# Mutating a nanobody against an HPr phosphocarrier protein

The starting design is a nanobody (VHH) of 119 residues with no reliably predicted way of sitting on its target, an HPr family phosphocarrier protein from Atopobiaceae. Every structure and every effect on binding described here is a computed estimate, plausible perhaps, but never measured.

Target sequence: MYSETVTVVNPAGLHARPAALLATKANEYGCAVRIKNVTKGGDAKDAKSMIAVMTAQVSLGNEVEVSAEGDAERRAVEALVAFIASGCGE

Starting binder sequence: QVQLVESGGGLVQAGGSLRLSCAASGSISSILQIGWYRQAPGKQRELVAAILSGGILIYADSVKGRFTISRDNAKNTVYLQMNSLKPGDTAVYYCNLQALGRNGFDDYWGQGTQVTVSS

Predicted structure:
Amino acid sequence: MYSETVTVVNPAGLHARPAALLATKANEYGCAVRIKNVTKGGDAKDAKSMIAVMTAQVSLGNEVEVSAEGDAERRAVEALVAFIASGCGE
Amino acid sequence: QVQLVESGGGLVQAGGSLRLSCAASGSISSILQIGWYRQAPGKQRELVAAILSGGILIYADSVKGRFTISRDNAKNTVYLQMNSLKPGDTAVYYCNLQALGRNGFDDYWGQGTQVTVSS
């Protein structure tokens, strides 16, 4: 398992659009990928599900932990952290 | 295009109740999220409550047990029942609708309604 944290920069947080783009990006990888709202707490959510990501209630400035387990886990985490840091394509 | 019209804001004493309404009009196809955000002076806008696709309800921790979100699909209206109001709930409350549109995602915001809770 590999994990990193990153701060969300989207003004409305990980709302529907960035959540969907993040899930699409996560689905490029075969390993399990999860996201946890470290700032608010709670369980890690399946990063490959837009709805699950939205339930993490990630707001602007929250820190999230991206974790992956399986083949290419480090590459997946590094790519998703960079994607989140850039605003999830927004 | 979708238009959102909020109503029900106002001045209320601590411990009181208000019910916000948000009427959505226009062509609304695939709703992904509908709900309420709030912004107090000098603070960032924060999620208060939302209904997600599939009927999943989410609430900010600060309002759980006091606020209830509901929806009337026939009227395209979402409600926020706010009970046991505290001065810390003072903010502009915005209705928000996020939908899957023809050319991607559509994100709609109302103009906001002021809620002021006096001690």

Each round mutates the parent, meaning the best design so far, and is judged against it. Mutations are always in the binder. Residues are numbered sequentially along each chain, not by an antibody scheme.

## Round 1: S53I+Q98E+R102H

If S53I+Q98E+R102H is made, the binder is predicted to bind the target better. A definite pose appears, in which E98 in CDR3 lies against target H15 and A16 and forms hydrogen bonds to H15 and the backbone of A16 and R17. Those two residues begin a helix, where exposed backbone NH groups typically welcome a carboxylate.

In CDR2, I53 makes a hydrophobic contact with target I51, while H102 in CDR3 finds no lasting partner. The glutamate has the most persuasive chemistry, but its share of the gain is not isolated. All three mutations pass into the new parent.

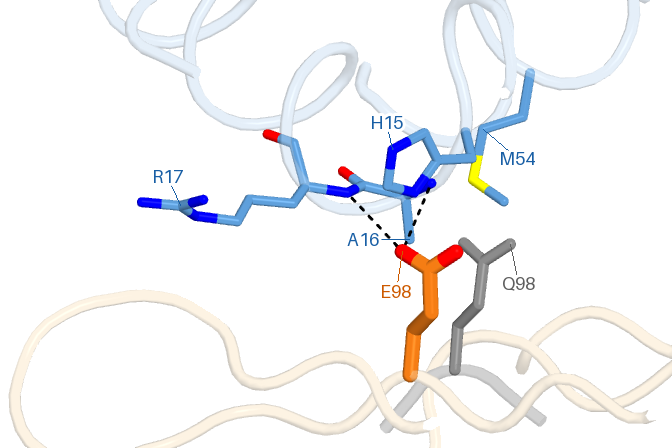
Q98E beside target H15, A16, R17 and M54, with the old side chain in gray, the new one in orange and target residues in blue. Throughout, dashed lines are the polar contacts of just the one model drawn; the discussion ignores those that don't recur across predictions.

## Round 2: F105L+D107Q

F105L+D107Q is likely a major setback for predicted binding. In the parent's CDR3, F105 rests on target R17 and A20, and D107 sits near the similarly charged target E90. Removing that repulsion might seem helpful, yet the variant has no dependable pose. Losing either the ring or the charge could be responsible, and the parent stays.

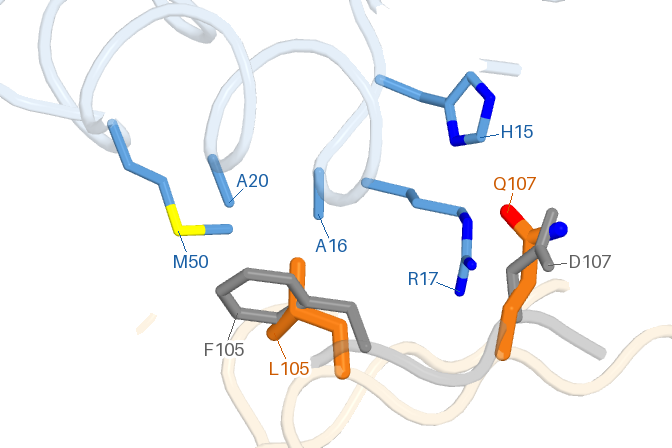
F105L+D107Q with target H15, A16, R17, A20 and M50.

## Round 3: L52M

Introduced into the binder, L52M gives a predicted affinity that is compromised. L52 in CDR2 nestles against I51 and M54, a hydrophobic patch on a target helix. Methionine is also hydrophobic, but the pose becomes uncertain, suggesting that leucine's compact, branched shape matters. L52 is kept.

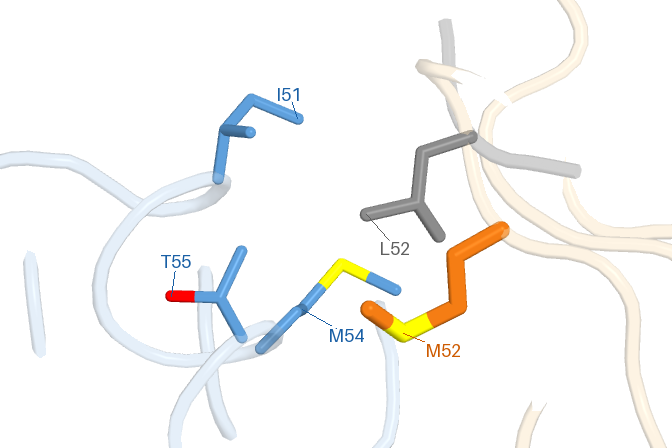
L52M with target I51, M54 and T55.

## Round 4: Q33V+F105L

Assuming the binder acquires Q33V+F105L, the complex is expected to be about as stable as before. In CDR1, V33 keeps the glutamine's contact with target M54 and adds A16. Binder L105 still meets target R17 and A20 and makes a backbone hydrogen bond to R17.

Binder Y37, I56 and I58 gain contacts with target H15, I51 and M54, respectively, but binder E98 loses its packing against H15 and its bond to the A16 backbone. Gains and losses may cancel, and the parent is unchanged. Since F105L is tolerated here, D107Q becomes the stronger suspect in round 2.

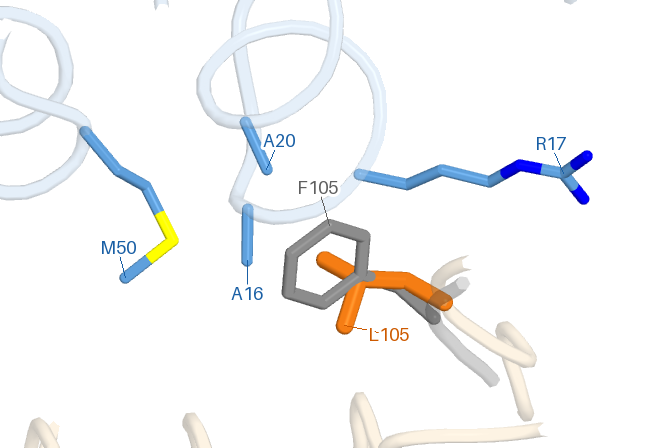
F105L with target A16, R17, A20 and M50.

## Round 5: L52Y

Introduce L52Y and what you get is a steep decline in predicted binding. Leucine's fit against target I51 and M54 gives way to a complex with no clear arrangement. A bulky ring with a polar tip probably suits this patch even less than methionine does, and the mutation is dropped.

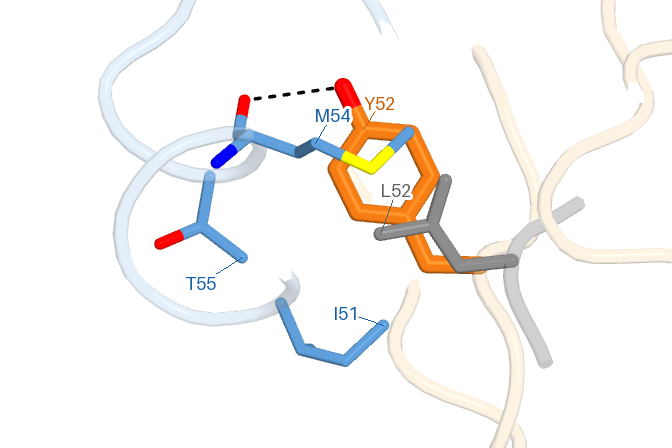
L52Y with target I51, M54 and T55.

## Round 6: L32Q

If L32Q is made, the binder is expected to bind the target worse. L32 in CDR1 leans on target M50, and with glutamine the binder can no longer be placed reliably. A polar amide is plausibly a poor partner for the greasy methionine side chain. The parent retains L32.

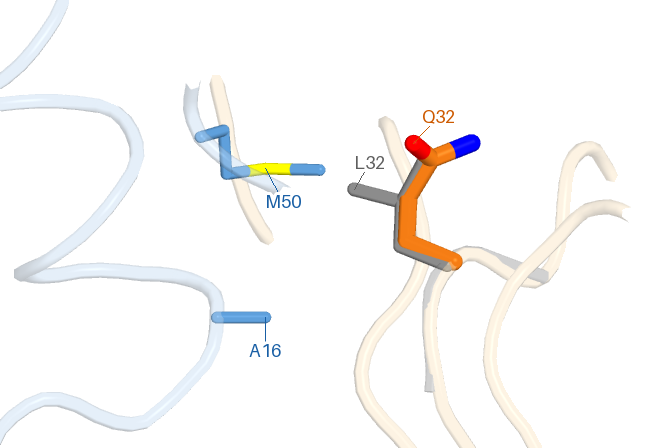
L32Q, overlaid on the parent's pose, with target A16 and M50.

## Round 7: S30N+E98R

S30N+E98R is likely a severe setback for modelled binding. No convincing pose remains, and neither mutation is kept. Binder S30 has no stable target contact in the parent, whereas E98 bonds to target H15 and the backbone of A16 and R17. The charge reversal is therefore the likelier cause, since arginine is longer and cannot replace a carboxylate as an acceptor for backbone NH groups.

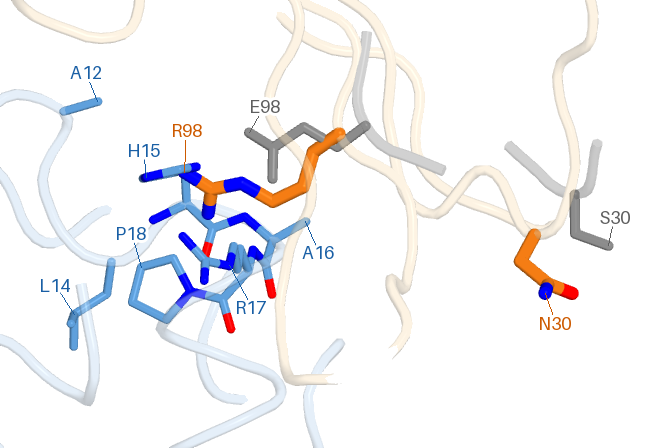
S30N+E98R, overlaid on the parent's pose, with target A12, L14, H15, A16, R17 and P18.

## Round 8: I53T+F105M

Introduced together, I53T+F105M give a computed affinity that is essentially conserved. Binder T53 touches target I51 as isoleucine does. Binder M105 preserves the contacts with target R17 and A20, adding one with A16 and a backbone hydrogen bond to R17. Both positions appear to allow some variety, but with no net gain the parent stands.

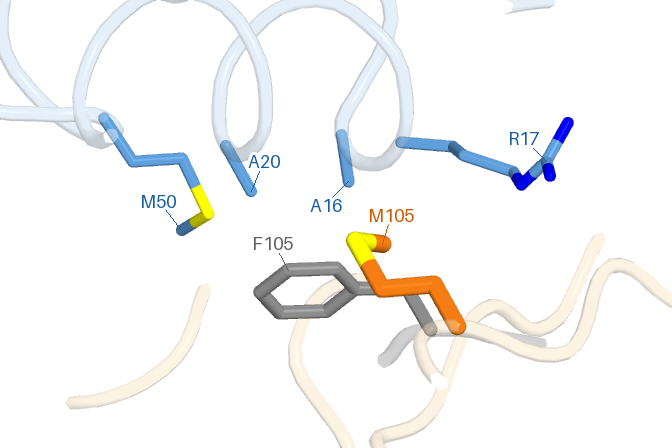
F105M with target A16, R17, A20 and M50.

## Round 9: L52A+Y59T

Assuming the binder acquires L52A+Y59T, the complex is predicted to be less stable. The pose becomes ill defined, and the pair is discarded. Alanine is probably too short to reach target I51 and M54 as L52 does. Y59, also in CDR2, bonds to target Q57 through its backbone, which threonine could in principle still do. That points toward L52A without clearing Y59T.

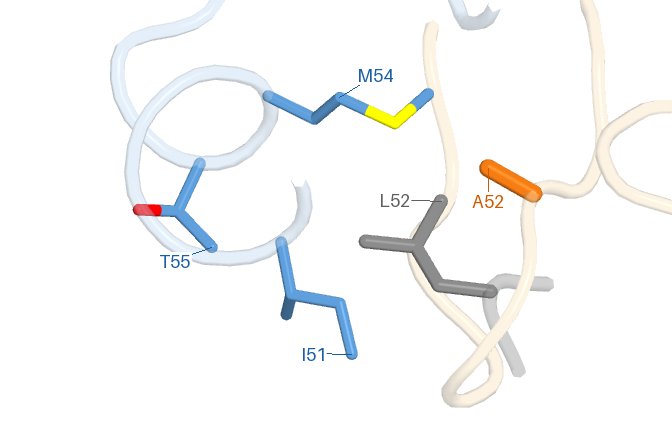
L52A with target I51, M54 and T55.

## Round 10: I53K+F105L

Introduce I53K+F105L and what you get is no real shift in predicted binding. Binder K53 only grazes target I51. Binder L105 loses the ring's contact with target A20 but stays against R17 and forms a backbone hydrogen bond to it. That even lysine is tolerated suggests that close hydrophobic packing at position 53 is dispensable. The parent carries on unchanged.

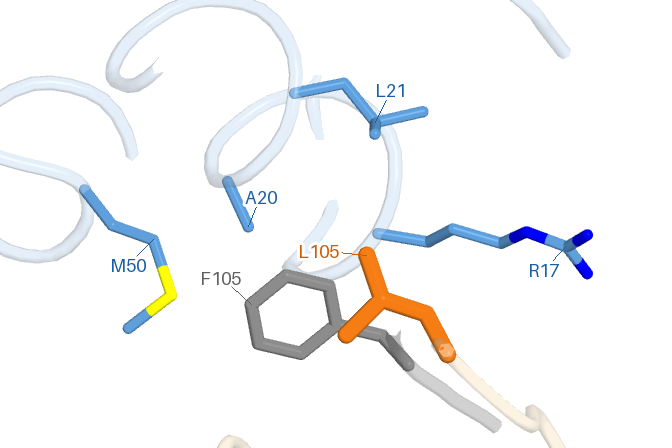
F105L with target R17, A20, L21 and M50.

## Round 11: Q33S

If Q33S is made, the binder is predicted to bind the target far better. Binder Q33 presses on target M54, whereas serine merely brushes A16 and M54. The new contacts arise elsewhere: framework Y37 meets target H15, and I56 and I58 in CDR2 meet target I51 and M54, respectively.

A smaller side chain may let the surrounding surfaces close together. The same contacts appear with Q33V+F105L, but there binder E98 gives up part of its hold, which may explain the difference. Q33S joins the parent.

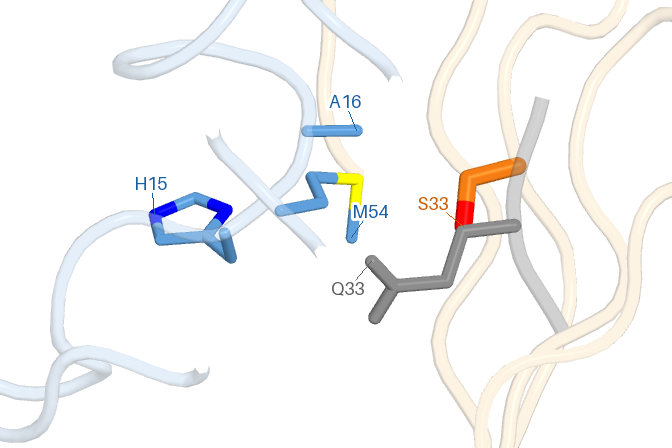
Q33S with target H15, A16 and M54.

## Round 12: I34V+A99G

I34V+A99G is likely a large improvement in predicted binding. Neither position 34 in CDR1 nor position 99 in CDR3 touches the target consistently, before or after. Framework L47 gains a contact with target Q57, but that hardly explains so large an effect. Trimming these side chains might let the loops settle differently. Both mutations are carried forward, with their separate contributions unknown.

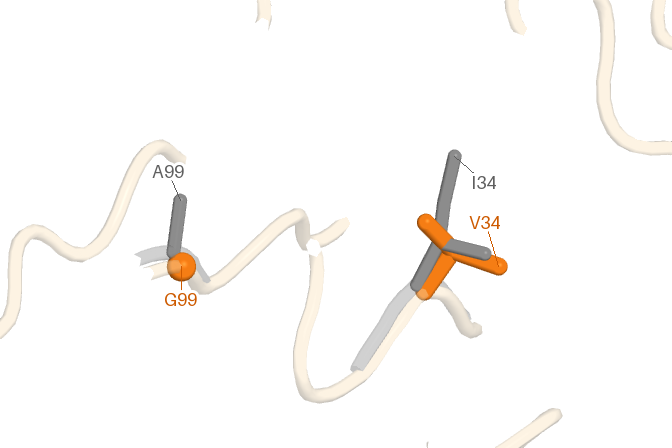
I34V+A99G, with no target residue near enough to be drawn.

## Round 13: L32F+L52V+Y59P

Introduced into the binder, L32F+L52V+Y59P gives a modelled affinity that is reduced. Binder F32 scarcely reaches target M50, although V52 contacts M50 as well as target I51 and M54. Binder P59 loses the backbone hydrogen bond to target Q57, consistent with proline's lack of an NH group, and binder L47 and I58 also let go of Q57. The damage may thus lie at more than one site, and none of the mutations is kept.

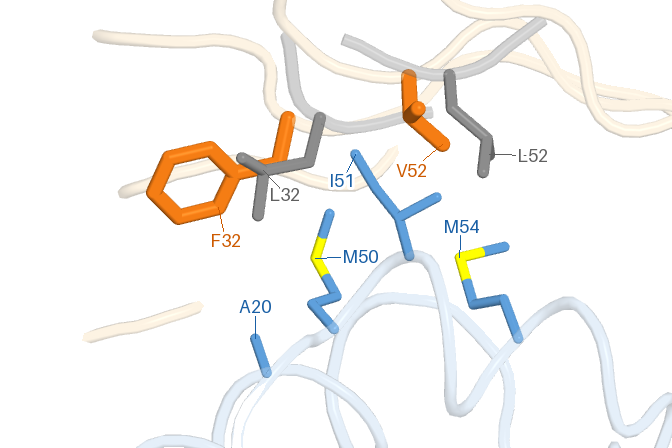
L32F+L52V with target A20, M50, I51 and M54.

## Round 14: I58S

Assuming the binder acquires I58S, the complex is expected to be much less stable. In the parent, I58 spans target M54, T55 and Q57, and serine trades that packing for a hydrogen bond to Q57. Farther away, binder F105 loses its backbone bond to target R17, binder D107 its packing against R17, and framework W109 its contact with target H15. The isoleucine seems to help seat the whole binder, and it stays.

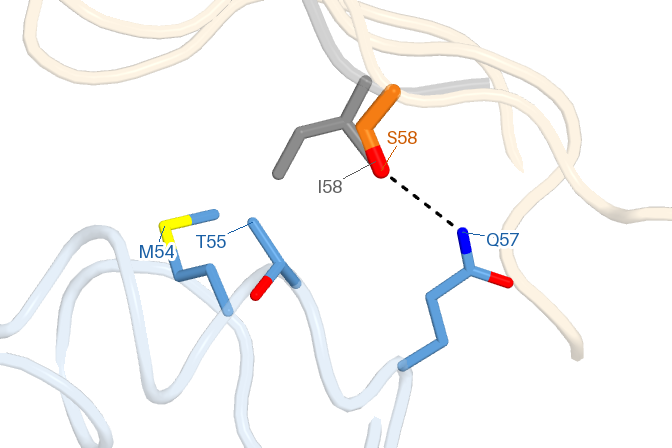
I58S with target M54, T55 and Q57.

## Round 15: I58V

Introduce I58V and what you get is a sharp decline in computed binding. Valine is just one carbon smaller, yet of isoleucine's target partners it keeps only T55. Binder D61 gains a backbone hydrogen bond to target Q57, but binder L47, D107 and W109 lose their packing against target Q57, R17 and H15, respectively. Position 58 apparently needs reach as well as hydrophobicity, and the parent is retained.

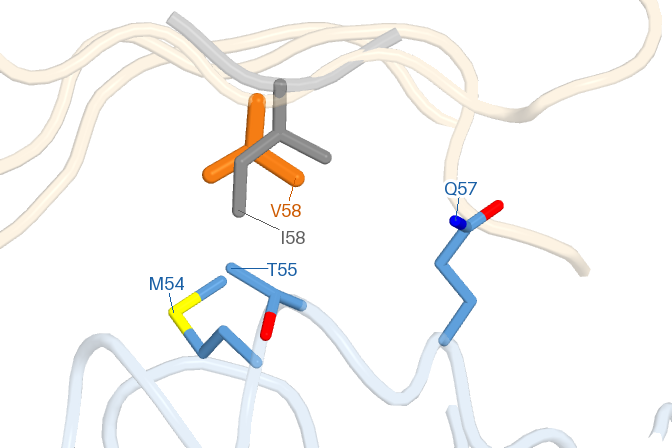
I58V with target M54, T55 and Q57.

## Round 16: I53V+D107K

If I53V+D107K is made, the binder is predicted to bind the target far worse. The variant finds no settled pose and is set aside. In the current parent, I53 only skims target M50 and I51, while D107 lies against target H15 and R17 and forms a salt bridge with R17. Lysine might suit nearby target E90, but it would break that bridge and repel the arginine. This makes D107K the probable cause, echoing round 2, though neither round changes D107 alone.

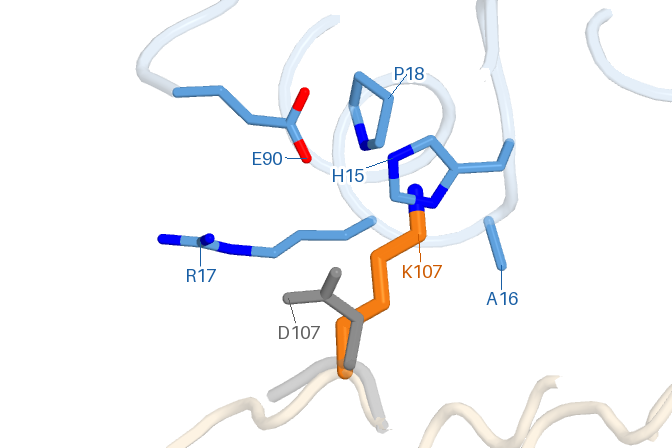
D107K, overlaid on the parent's pose, with target H15, A16, R17, P18 and E90.

## Round 17: L32W

L32W is likely a heavy setback for predicted binding. Leucine fits against target M50, whereas tryptophan leaves the binder without a trustworthy placement. The indole is probably too bulky, in line with phenylalanine's weak contact in round 13. L32 remains.

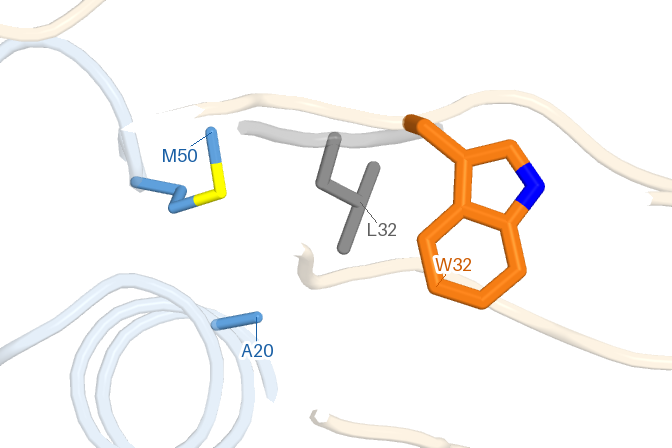
L32W, overlaid on the parent's pose, with target A20 and M50.

## The resulting design

The best design is the parent from round 12, carrying Q33S+I34V+S53I+Q98E+A99G+R102H. It is predicted to bind far better than the start, and its interface is modelled with confidence.

Final binder sequence: QVQLVESGGGLVQAGGSLRLSCAASGSISSILSVGWYRQAPGKQRELVAAILIGGILIYADSVKGRFTISRDNAKNTVYLQMNSLKPGDTAVYYCNLEGLGHNGFDDYWGQGTQVTVSS

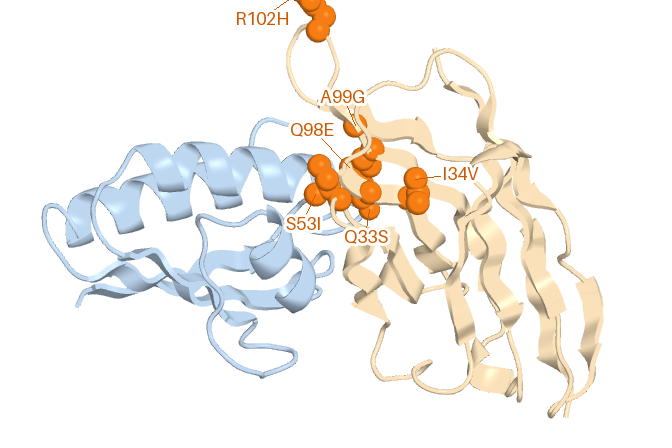
The whole final complex, with the target in pale blue, the binder in pale orange and the side chains that differ from the start as orange spheres.

## What this target wants from a binder

Around target H15, A16 and R17, the predictions favor acidic binder residues: E98 to accept hydrogen bonds at the start of the helix, and D107 to pair with the arginine. Framework Y37 and W109 add aromatic packing against target H15. Binder F105 covers target R17, A20 and L21, though leucine and methionine appear acceptable in an earlier parent.

Along target M50, I51, M54 and T55, they favor closely fitted aliphatic side chains, namely binder L32, L52 and I58, supported by I56. Target Q57 is held by binder L47, I58 and the backbone of Y59. A small serine is preferred at binder position 33, V34 and G99 help as a pair, and position 53 is forgiving.

The predictions argue against resizing binder L32, L52 or I58 or making them polar. With less certainty, because these changes come in combinations, they also disfavor proline at binder position 59 and the loss of negative charge at 98 or 107.